User: What surface does this nanobody cover on its target, a putative anti-sigma factor antagonist from unclassified bacteria?

Target sequence: MELMIERDGARVNIKPEEEIHFDNYKEVEAAIVKEIEAGATEVSLDLSNVTTLYSMTLGMFNKIAAAISEKGGRFVLTNINSDIRKVMKATRLDKIITVR

Starting binder: QVQLVESGGGLVQAGGSLRLSCTASGRTSSVRSMAWFRQAPGKERDRVSAINLVLGETWYHDSVKGRFTISRDNAKNTVYLQMNSLKPEDTAVYYCAAGTAWDIFDDENYDYWGQGTQVTVSS

This is the structural model for those sequences.
């Protein structure tokens, strides 16, 4: 999977170039964790190419949110569609992840 | 603490159908996934089907695809397994399981287990 990564100090924006699904979600997780370990205090995941969340994607989001929160940072989702927004609200993950 | 109660097991002839039910009680607001496992004598316990209770996402073991259907009634805290075209090799104790993790694919994520219900398929 190709990821666009832009860094501005301790803020990092990551944009998957395709849908996140079973075969590739670990690559997205690893990229985000690497930035957290390198000292990123805000990681934004741009979901403009993502239309659907799956159970493994929600599991990934929860792990990332916990990991960055432990270091005092925040995890942000951007460019989400209405279905994803409803899922974030229904799961209450919007309480621990910033949604734009 | 979550309690799971299965029902609907029994004896059925090959080609027949059964509907299993599993009702969750207790602290169910944290339950995010539910699954059916089965274990035949001398075999390991295998996940048969799973469902994410928020997404509605489902999964089926290849041996049951097209024959079994998992469904949910969130208002009743209940999941069902409709088992059609049953075969003798489907004979097992069927266990309901529930987890607090979102991922339905990792067997280690299922923290709560029912007592099991016997399904016997005669030839």
């Amino acid at each position: 999977m190709e990821l666009m990564i832009e860094r501005d100090g301790a803020r990092v924006n990551i944009k998957p170039e395709e849908e996140i699904h079973f075969d590739n979600y670990k690559e997205v997780e690893a990229a985000i964790v690497k930035e957290i370990e390198a000292g990123a205090t805000e990681v934004s995941l741009d979901l403009s190419n993502v239309t659907t969340l799956y159970s493994m994607t929600l599991g990934m989001f929860n792990k990332i949110a916990a990991a960055i929160s432990e270091k005092g940072g925040r995890f942000v989702l951007t460019n989400i569609n209405s279905d994803i927004r409803k899922v974030m609200k229904a799961t209450r993950l919007d309480k621990i992840i910033t949604v734009r | 603490q979550v309690q799971l109660v299965e029902s609907g097991g029994g004896l059925v002839q090959a080609g027949g159908s059964l509907r299993l039910s599993c009702t969750a009680s207790g602290r169910t607001s944290s339950v995010r996934s539910m699954a059916w496992f089965r274990q035949a004598p001398g075999k390991e316990r295998d996940r048969v089907s799973a469902i994410n209770l928020v997404l509605g996402e489902t999964w089926y073991h290849d041996s049951v695809k097209g024959r079994f259907t998992i469904s949910r009634d969130n208002a009743k805290n209940t999941v069902y397994l409709q088992m059609n075209s049953l075969k003798p090799e489907d004979t097992a104790v069927y266990y309901c399981a529930a987890g607090t993790a979102w991922d339905i694919f990792d067997d280690e994520n299922y923290d709560y287990w029912g007592q099991g219900t016997q399904v016997t398929v005669s030839s």

Reply: It covers two helical stretches and their adjoining loops, one around target Tyr54, Ser55, Met56 and Leu58, the other around target Val87 and Thr91. Every structure and outcome here is computed, with nothing measured. Numbering is sequential along each chain and follows no antibody scheme.

In the binder's CDR2 loop, Asn52, Leu55 and Glu57 gather around target Ser55, while the binder's Val54 meets target Thr91. CDR3 contributes Trp102, Asp103, Ile104 and Phe105.

User: The first trial is W102Y. Binder Trp102 rests against target Leu58 and Thr91. What happens?

Reply: Predicted affinity is lower, and the variant has no reliable pose. The smaller ring may cover this patch less well in the starting design, which remains the running best.

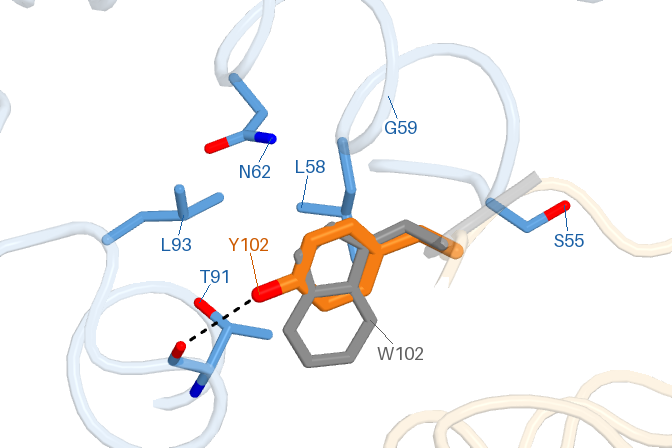
W102Y near target Leu58, Asn62 and Thr91, with the old side chain gray, the new one orange and target residues blue. Each close-up shows one of several predicted models, with close polar atoms joined by dashes; the text follows the consensus of the predictions, so the two can differ.

User: What about R32F? Binder Arg32, in CDR1, has no lasting contact with the target.

Reply: It ranks worse than the start and cannot be placed with confidence. With no direct contact to lose, the cause is unclear.

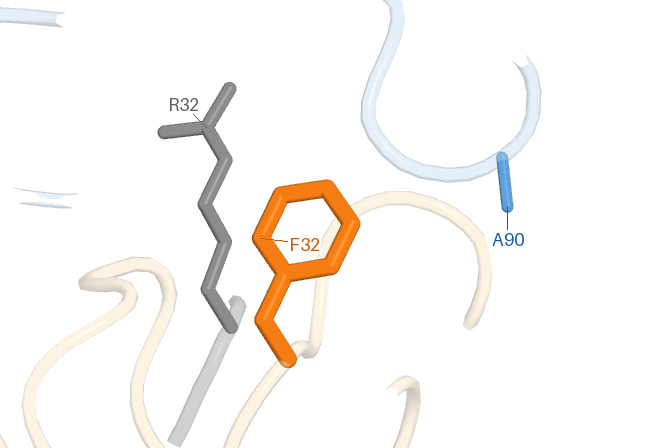
R32F beside target Ala90.

User: D103S replaces binder Asp103, which lies against target Met56. How does it fare?

Reply: Computed binding goes up, making this the running best. Ser103 only grazes target Ser55 and Met56, but binder Trp102 now reaches target Asn62, and binder Phe105 reaches target Phe22. A small, uncharged residue probably lets its aromatic neighbours settle in.

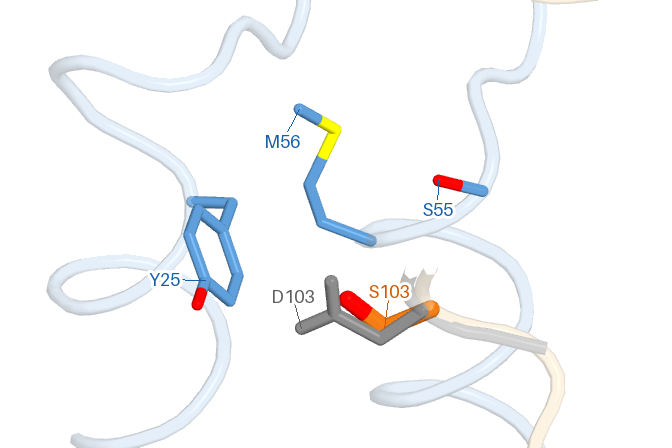
D103S near target Tyr25, Ser55 and Met56.

User: Next come L55P and F105Y together. Binder Leu55 touches target Tyr54, Ser55, Leu58 and Val87, and binder Phe105 touches target Phe22 and Met56.

Reply: The pair ranks far worse than the running best, with no dependable pose. Proline lacks leucine's reach and constrains the backbone, so it may disrupt CDR2, though this trial cannot separate the changes.

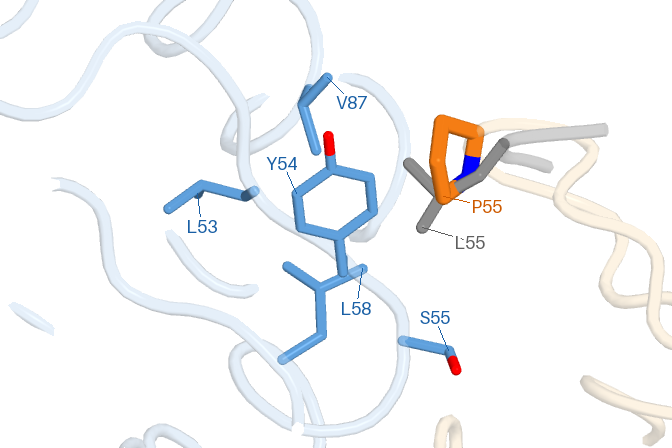
L55P among target Tyr54, Ser55, Leu58 and Val87.

User: And W102R with F105W? Binder Trp102 covers target Leu58, Asn62 and Thr91, while binder Phe105 still meets target Phe22 and Met56.

Reply: Predicted affinity is much lower, and the binder's placement is uncertain. A charge beside target Leu58 could be costly, as could extra bulk at binder position 105.

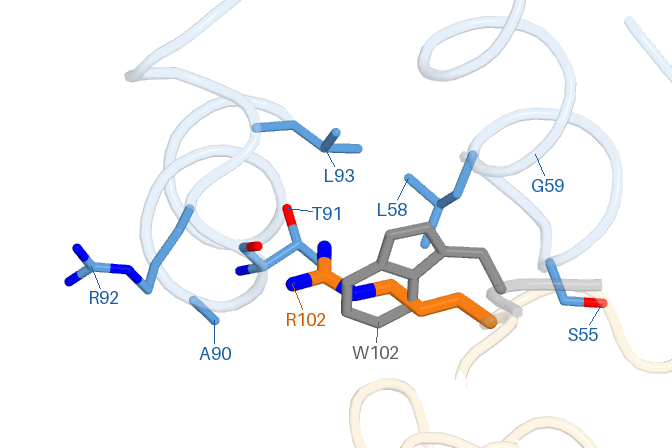
W102R laid onto the earlier design's pose, near target Leu58, Thr91 and Arg92.

User: What does S103R do, given that binder Ser103 only brushes target Ser55 and Met56?

Reply: It is predicted to diminish binding greatly, and no trustworthy pose emerges. Light contact need not mean spare room: a long, charged side chain may be hard to accommodate here.

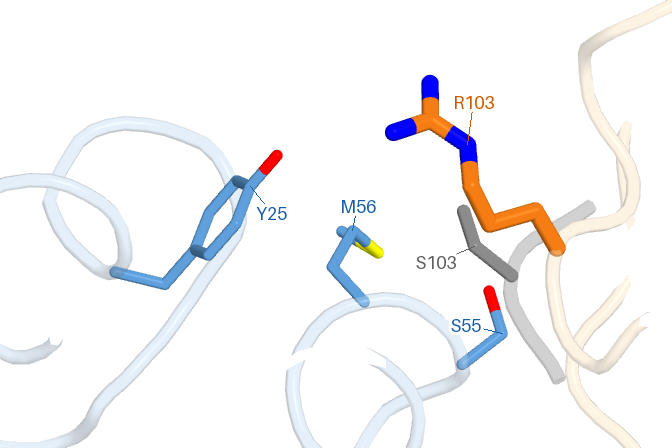
S103R near target Tyr25, Ser55 and Met56.

User: Now F105Y comes alone, altering the binder ring that meets target Phe22 and Met56.

Reply: It ranks better and joins D103S in the running best. Tyr105 keeps target Met56 but leaves target Phe22, and binder Val54 gains target Ala90. The hydroxyl may suit a partly exposed site, though it makes no evident hydrogen bond to the target. This also points to proline as the problem in the earlier pairing with L55P.

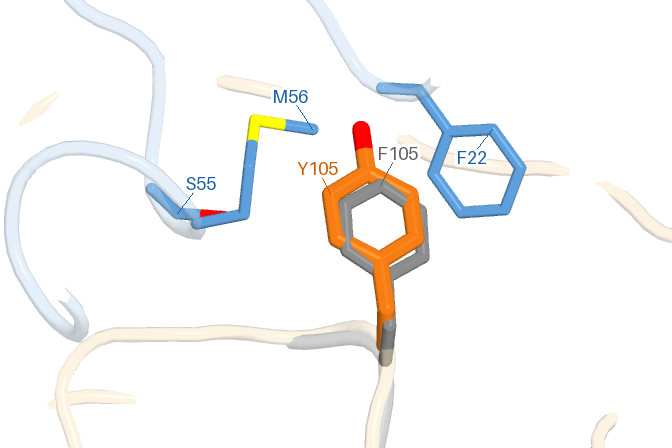
F105Y beside target Phe22, Ser55 and Met56.

User: How does W102Y fare on this background, where binder Trp102 contacts target Leu58, Asn62 and Thr91?

Reply: Computed binding goes down. Tyrosine keeps those partners, adds target Leu93 and hydrogen-bonds to the backbone of target Thr91, while binder Val54 shifts from target Ala90 to Thr91. These contacts do not explain the loss.

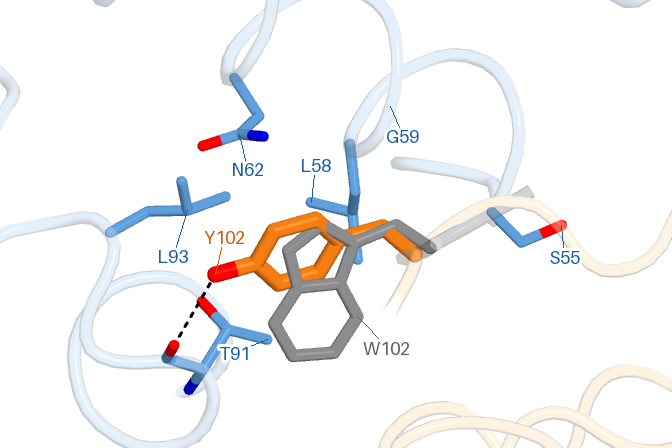
W102Y among target Leu58, Asn62, Thr91 and Leu93.

User: And R32F here, with binder Arg32 still lacking a steady partner on the target?

Reply: It ranks far worse. Phe32 skims target Thr91, binder Val54 trades target Ala90 for Thr91, and binder Trp102 picks up target Leu93. The ring may nudge its neighbours without packing well itself.

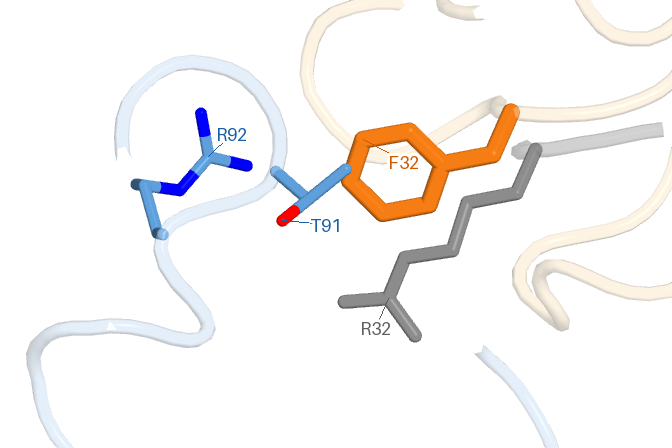
R32F near target Thr91 and Arg92.

User: The next trial combines E57R and S103G. Binder Glu57 touches target Tyr54 and hydrogen-bonds to both the side chain and backbone of target Ser55. Binder Ser103 lightly touches target Ser55 and Met56.

Reply: Computed binding goes down sharply, leaving no credible pose. Arginine cannot accept hydrogen bonds as glutamate does, and glycine may loosen CDR3. Either could contribute.

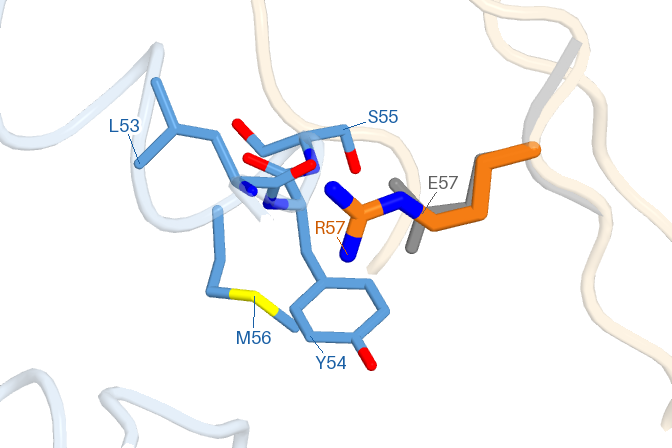
E57R laid onto the earlier design's pose, near target Tyr54 and Ser55.

User: What of W102D, replacing the binder's ring over target Leu58, Asn62 and Thr91?

Reply: Predicted affinity is far lower, with no settled placement. Aspartate probably leaves the patch uncovered while putting charge beside a hydrophobic side chain.

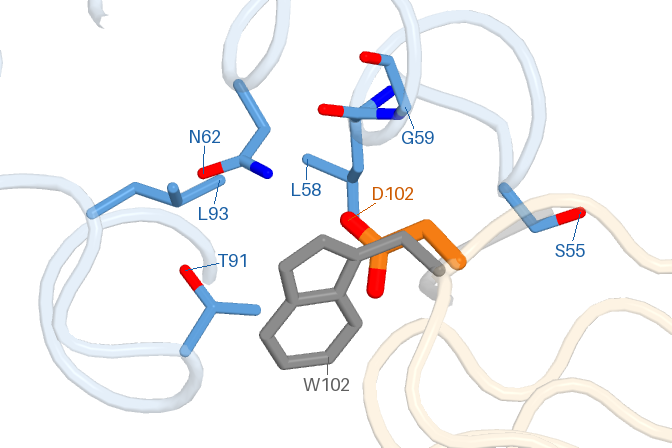
W102D laid onto the earlier design's pose, near target Leu58, Asn62 and Thr91.

User: How about V54L with Y105W? Binder Val54 sits against target Ala90, and binder Tyr105 against target Met56.

Reply: Together they are predicted to diminish binding. Both contacts persist, and Trp105 adds target Phe22 and a hydrogen bond to target Ser55. However, binder Trp102 loses target Asn62, suggesting that the added bulk disturbs the fit nearby.

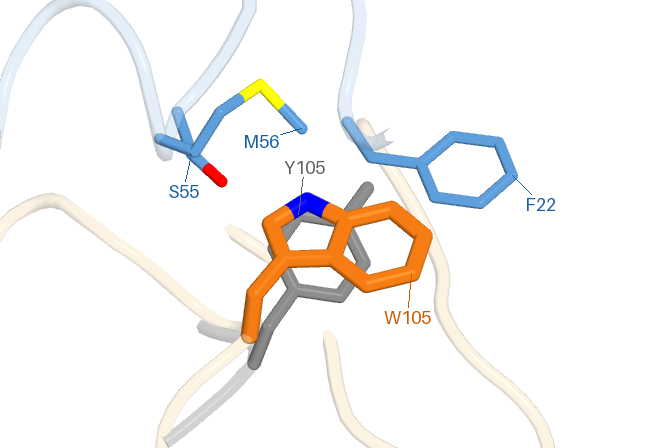
Y105W beside target Phe22, Ser55 and Met56.

User: Next are N52H and W102Y. Binder Asn52 meets target Ser55, and binder Trp102 meets target Leu58, Asn62 and Thr91.

Reply: Predicted affinity is higher, and both changes enter the running best. His52 stays against target Ser55, and Tyr102 adds target Leu93 to the old ring's partners. Binder Arg32 now hydrogen-bonds to the backbone of target Thr91, a residue that binder Val54 also reaches, while binder Glu57 loses target Tyr54.

W102Y alone ranks worse on the same background, so histidine makes the difference, perhaps by adjusting how CDR2 sits. Whether it would help without tyrosine is untested.

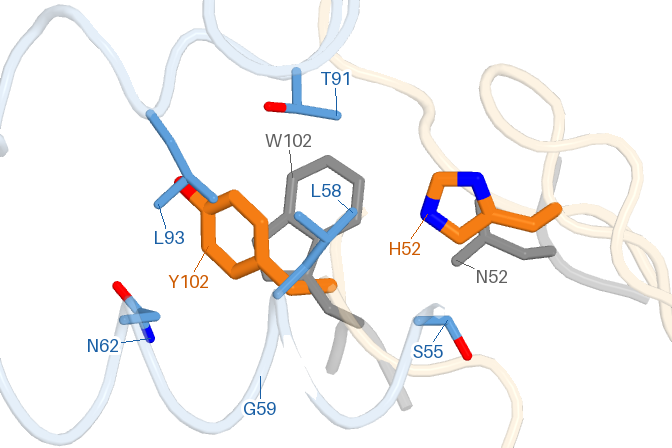
W102Y and N52H, with target Ser55, Leu58, Asn62, Thr91 and Leu93.

User: S103D restores the starting residue where binder Ser103 grazes target Ser55 and Met56. What follows?

Reply: The design ranks far worse, although Asp103 presses on target Met56, binder Glu57 regains target Tyr54 and binder Ile104 leans on target Ser55. The cost of drawing a carboxylate out of water may outweigh those contacts.

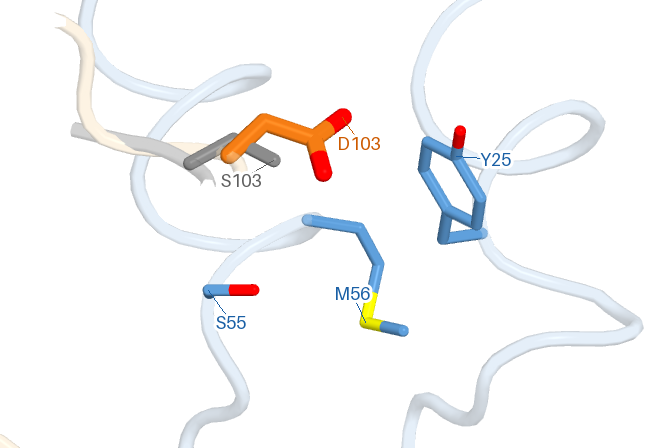
S103D near target Tyr25, Ser55 and Met56.

User: And S103R with Y105V? Binder Ser103 skims target Ser55 and Met56, and binder Tyr105 rests on that methionine.

Reply: Computed binding goes down steeply, and the pose is unresolved. Arginine alone has a similar effect in an earlier trial, so the cost of losing the ring is unknown.

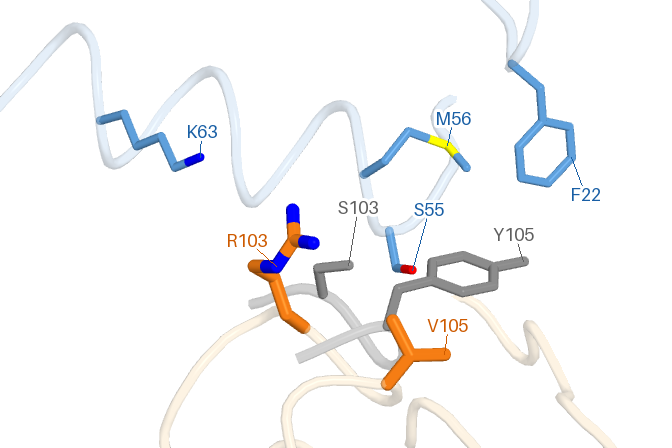
Y105V and S103R laid onto the earlier design's pose, near target Phe22, Ser55 and Met56.

User: What about R32F with S33I? Binder Arg32 hydrogen-bonds to the backbone of target Thr91, while binder Ser33 has no regular target contact.

Reply: The pair is predicted to boost binding and becomes part of the running best. Phe32 exchanges the hydrogen bond for packing against target Thr91, and binder Ile104 settles against target Ser55. Ile33 has no steady target partner but might support the loops from within. Since R32F alone ranks worse on earlier backgrounds, its value probably depends on Ile33, the intervening His52 and Tyr102, or both.

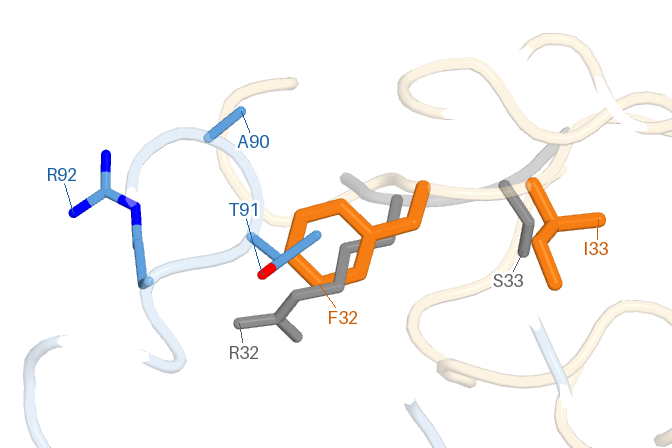
R32F and S33I near target Ala90, Thr91 and Arg92.

User: A101G trims binder Ala101, which makes no consistent target contact. Does it matter?

Reply: Predicted affinity is about the same, so the running best keeps alanine. Glycine finds no steady partner either, and binder Ile104 loses its packing against target Ser55. The methyl group seems to matter little.

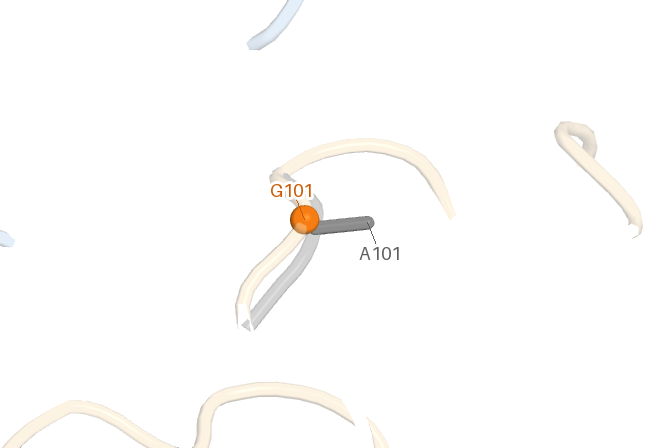
A101G, with no target residue close enough to be drawn.

User: And S103F, at the binder serine that brushes target Ser55 and Met56?

Reply: It ranks worse. Phe103 lies against target Met56, while binder Tyr105 loses that contact. Binder Glu57 gains packing against target Ser55, and binder Tyr102 hydrogen-bonds to the backbone of target Thr91. The new ring may displace its neighbour from the methionine at a cost these gains cannot repay.

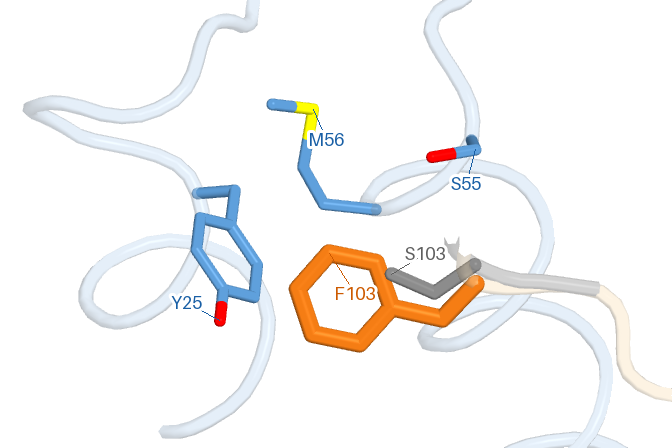
S103F near target Tyr25, Ser55 and Met56.

User: What happens with Y102A and Y105Q? Binder Tyr102 covers target Leu58, Asn62, Thr91 and Leu93, and binder Tyr105 covers target Met56.

Reply: Predicted affinity is much lower, and no convincing pose remains. Removing both rings probably strips away much of CDR3's packing, though their shares cannot be separated.

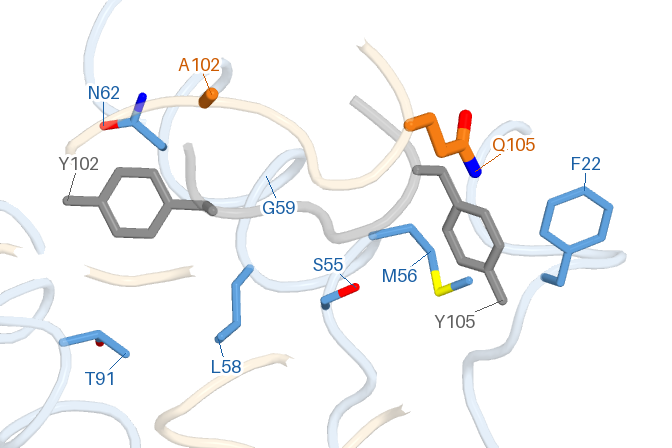
Y102A and Y105Q laid onto the earlier design's pose, near target Met56, Leu58, Asn62 and Thr91.

User: Which design is best overall?

Reply: The one carrying R32F, S33I, N52H, W102Y, D103S and F105Y. It ranks far better than the start, and its interface is predicted with confidence.

Final binder: QVQLVESGGGLVQAGGSLRLSCTASGRTSSVFIMAWFRQAPGKERDRVSAIHLVLGETWYHDSVKGRFTISRDNAKNTVYLQMNSLKPEDTAVYYCAAGTAYSIYDDENYDYWGQGTQVTVSS

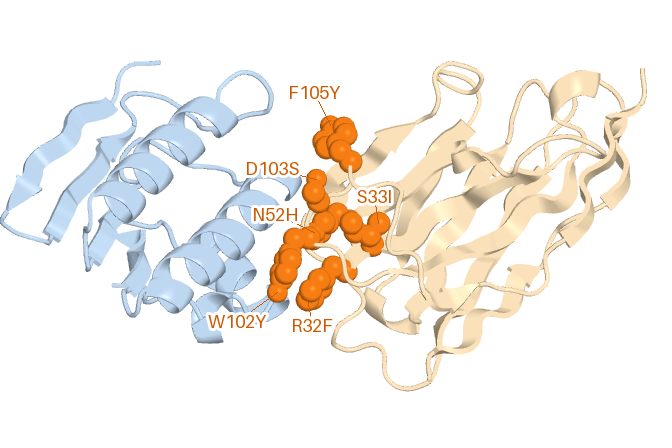
The whole final complex, with the target pale blue, the binder pale orange and side chains that differ from the start as orange spheres.

User: So what does this target want from a binder?

Reply: The predictions favor hydrogen bonds to target Ser55, supplied by binder Glu57 and the backbone of binder Ile104, with binder His52 alongside. Hydrophobic packing surrounds them: binder Val54 meets target Val87, Ala90 and Thr91, and binder Leu55 meets target Tyr54, Leu58 and Val87.

In CDR3, they favor a small, neutral serine at 103 between aromatic rings, one at 102 over target Leu58, Asn62, Thr91 and Leu93, and a tyrosine at 105 on target Met56. Some binder choices depend on context: Tyr102 is favored only together with His52, and Phe32 only in the design that also has those two and Ile33.

The predictions argue against charge or bulk at binder position 103 and aspartate at 102. Less certainly, because they appear only in paired changes, they also discourage proline at 55, arginine at 57 or 102, enlarging 54 and 105 together, and removing the rings at both 102 and 105.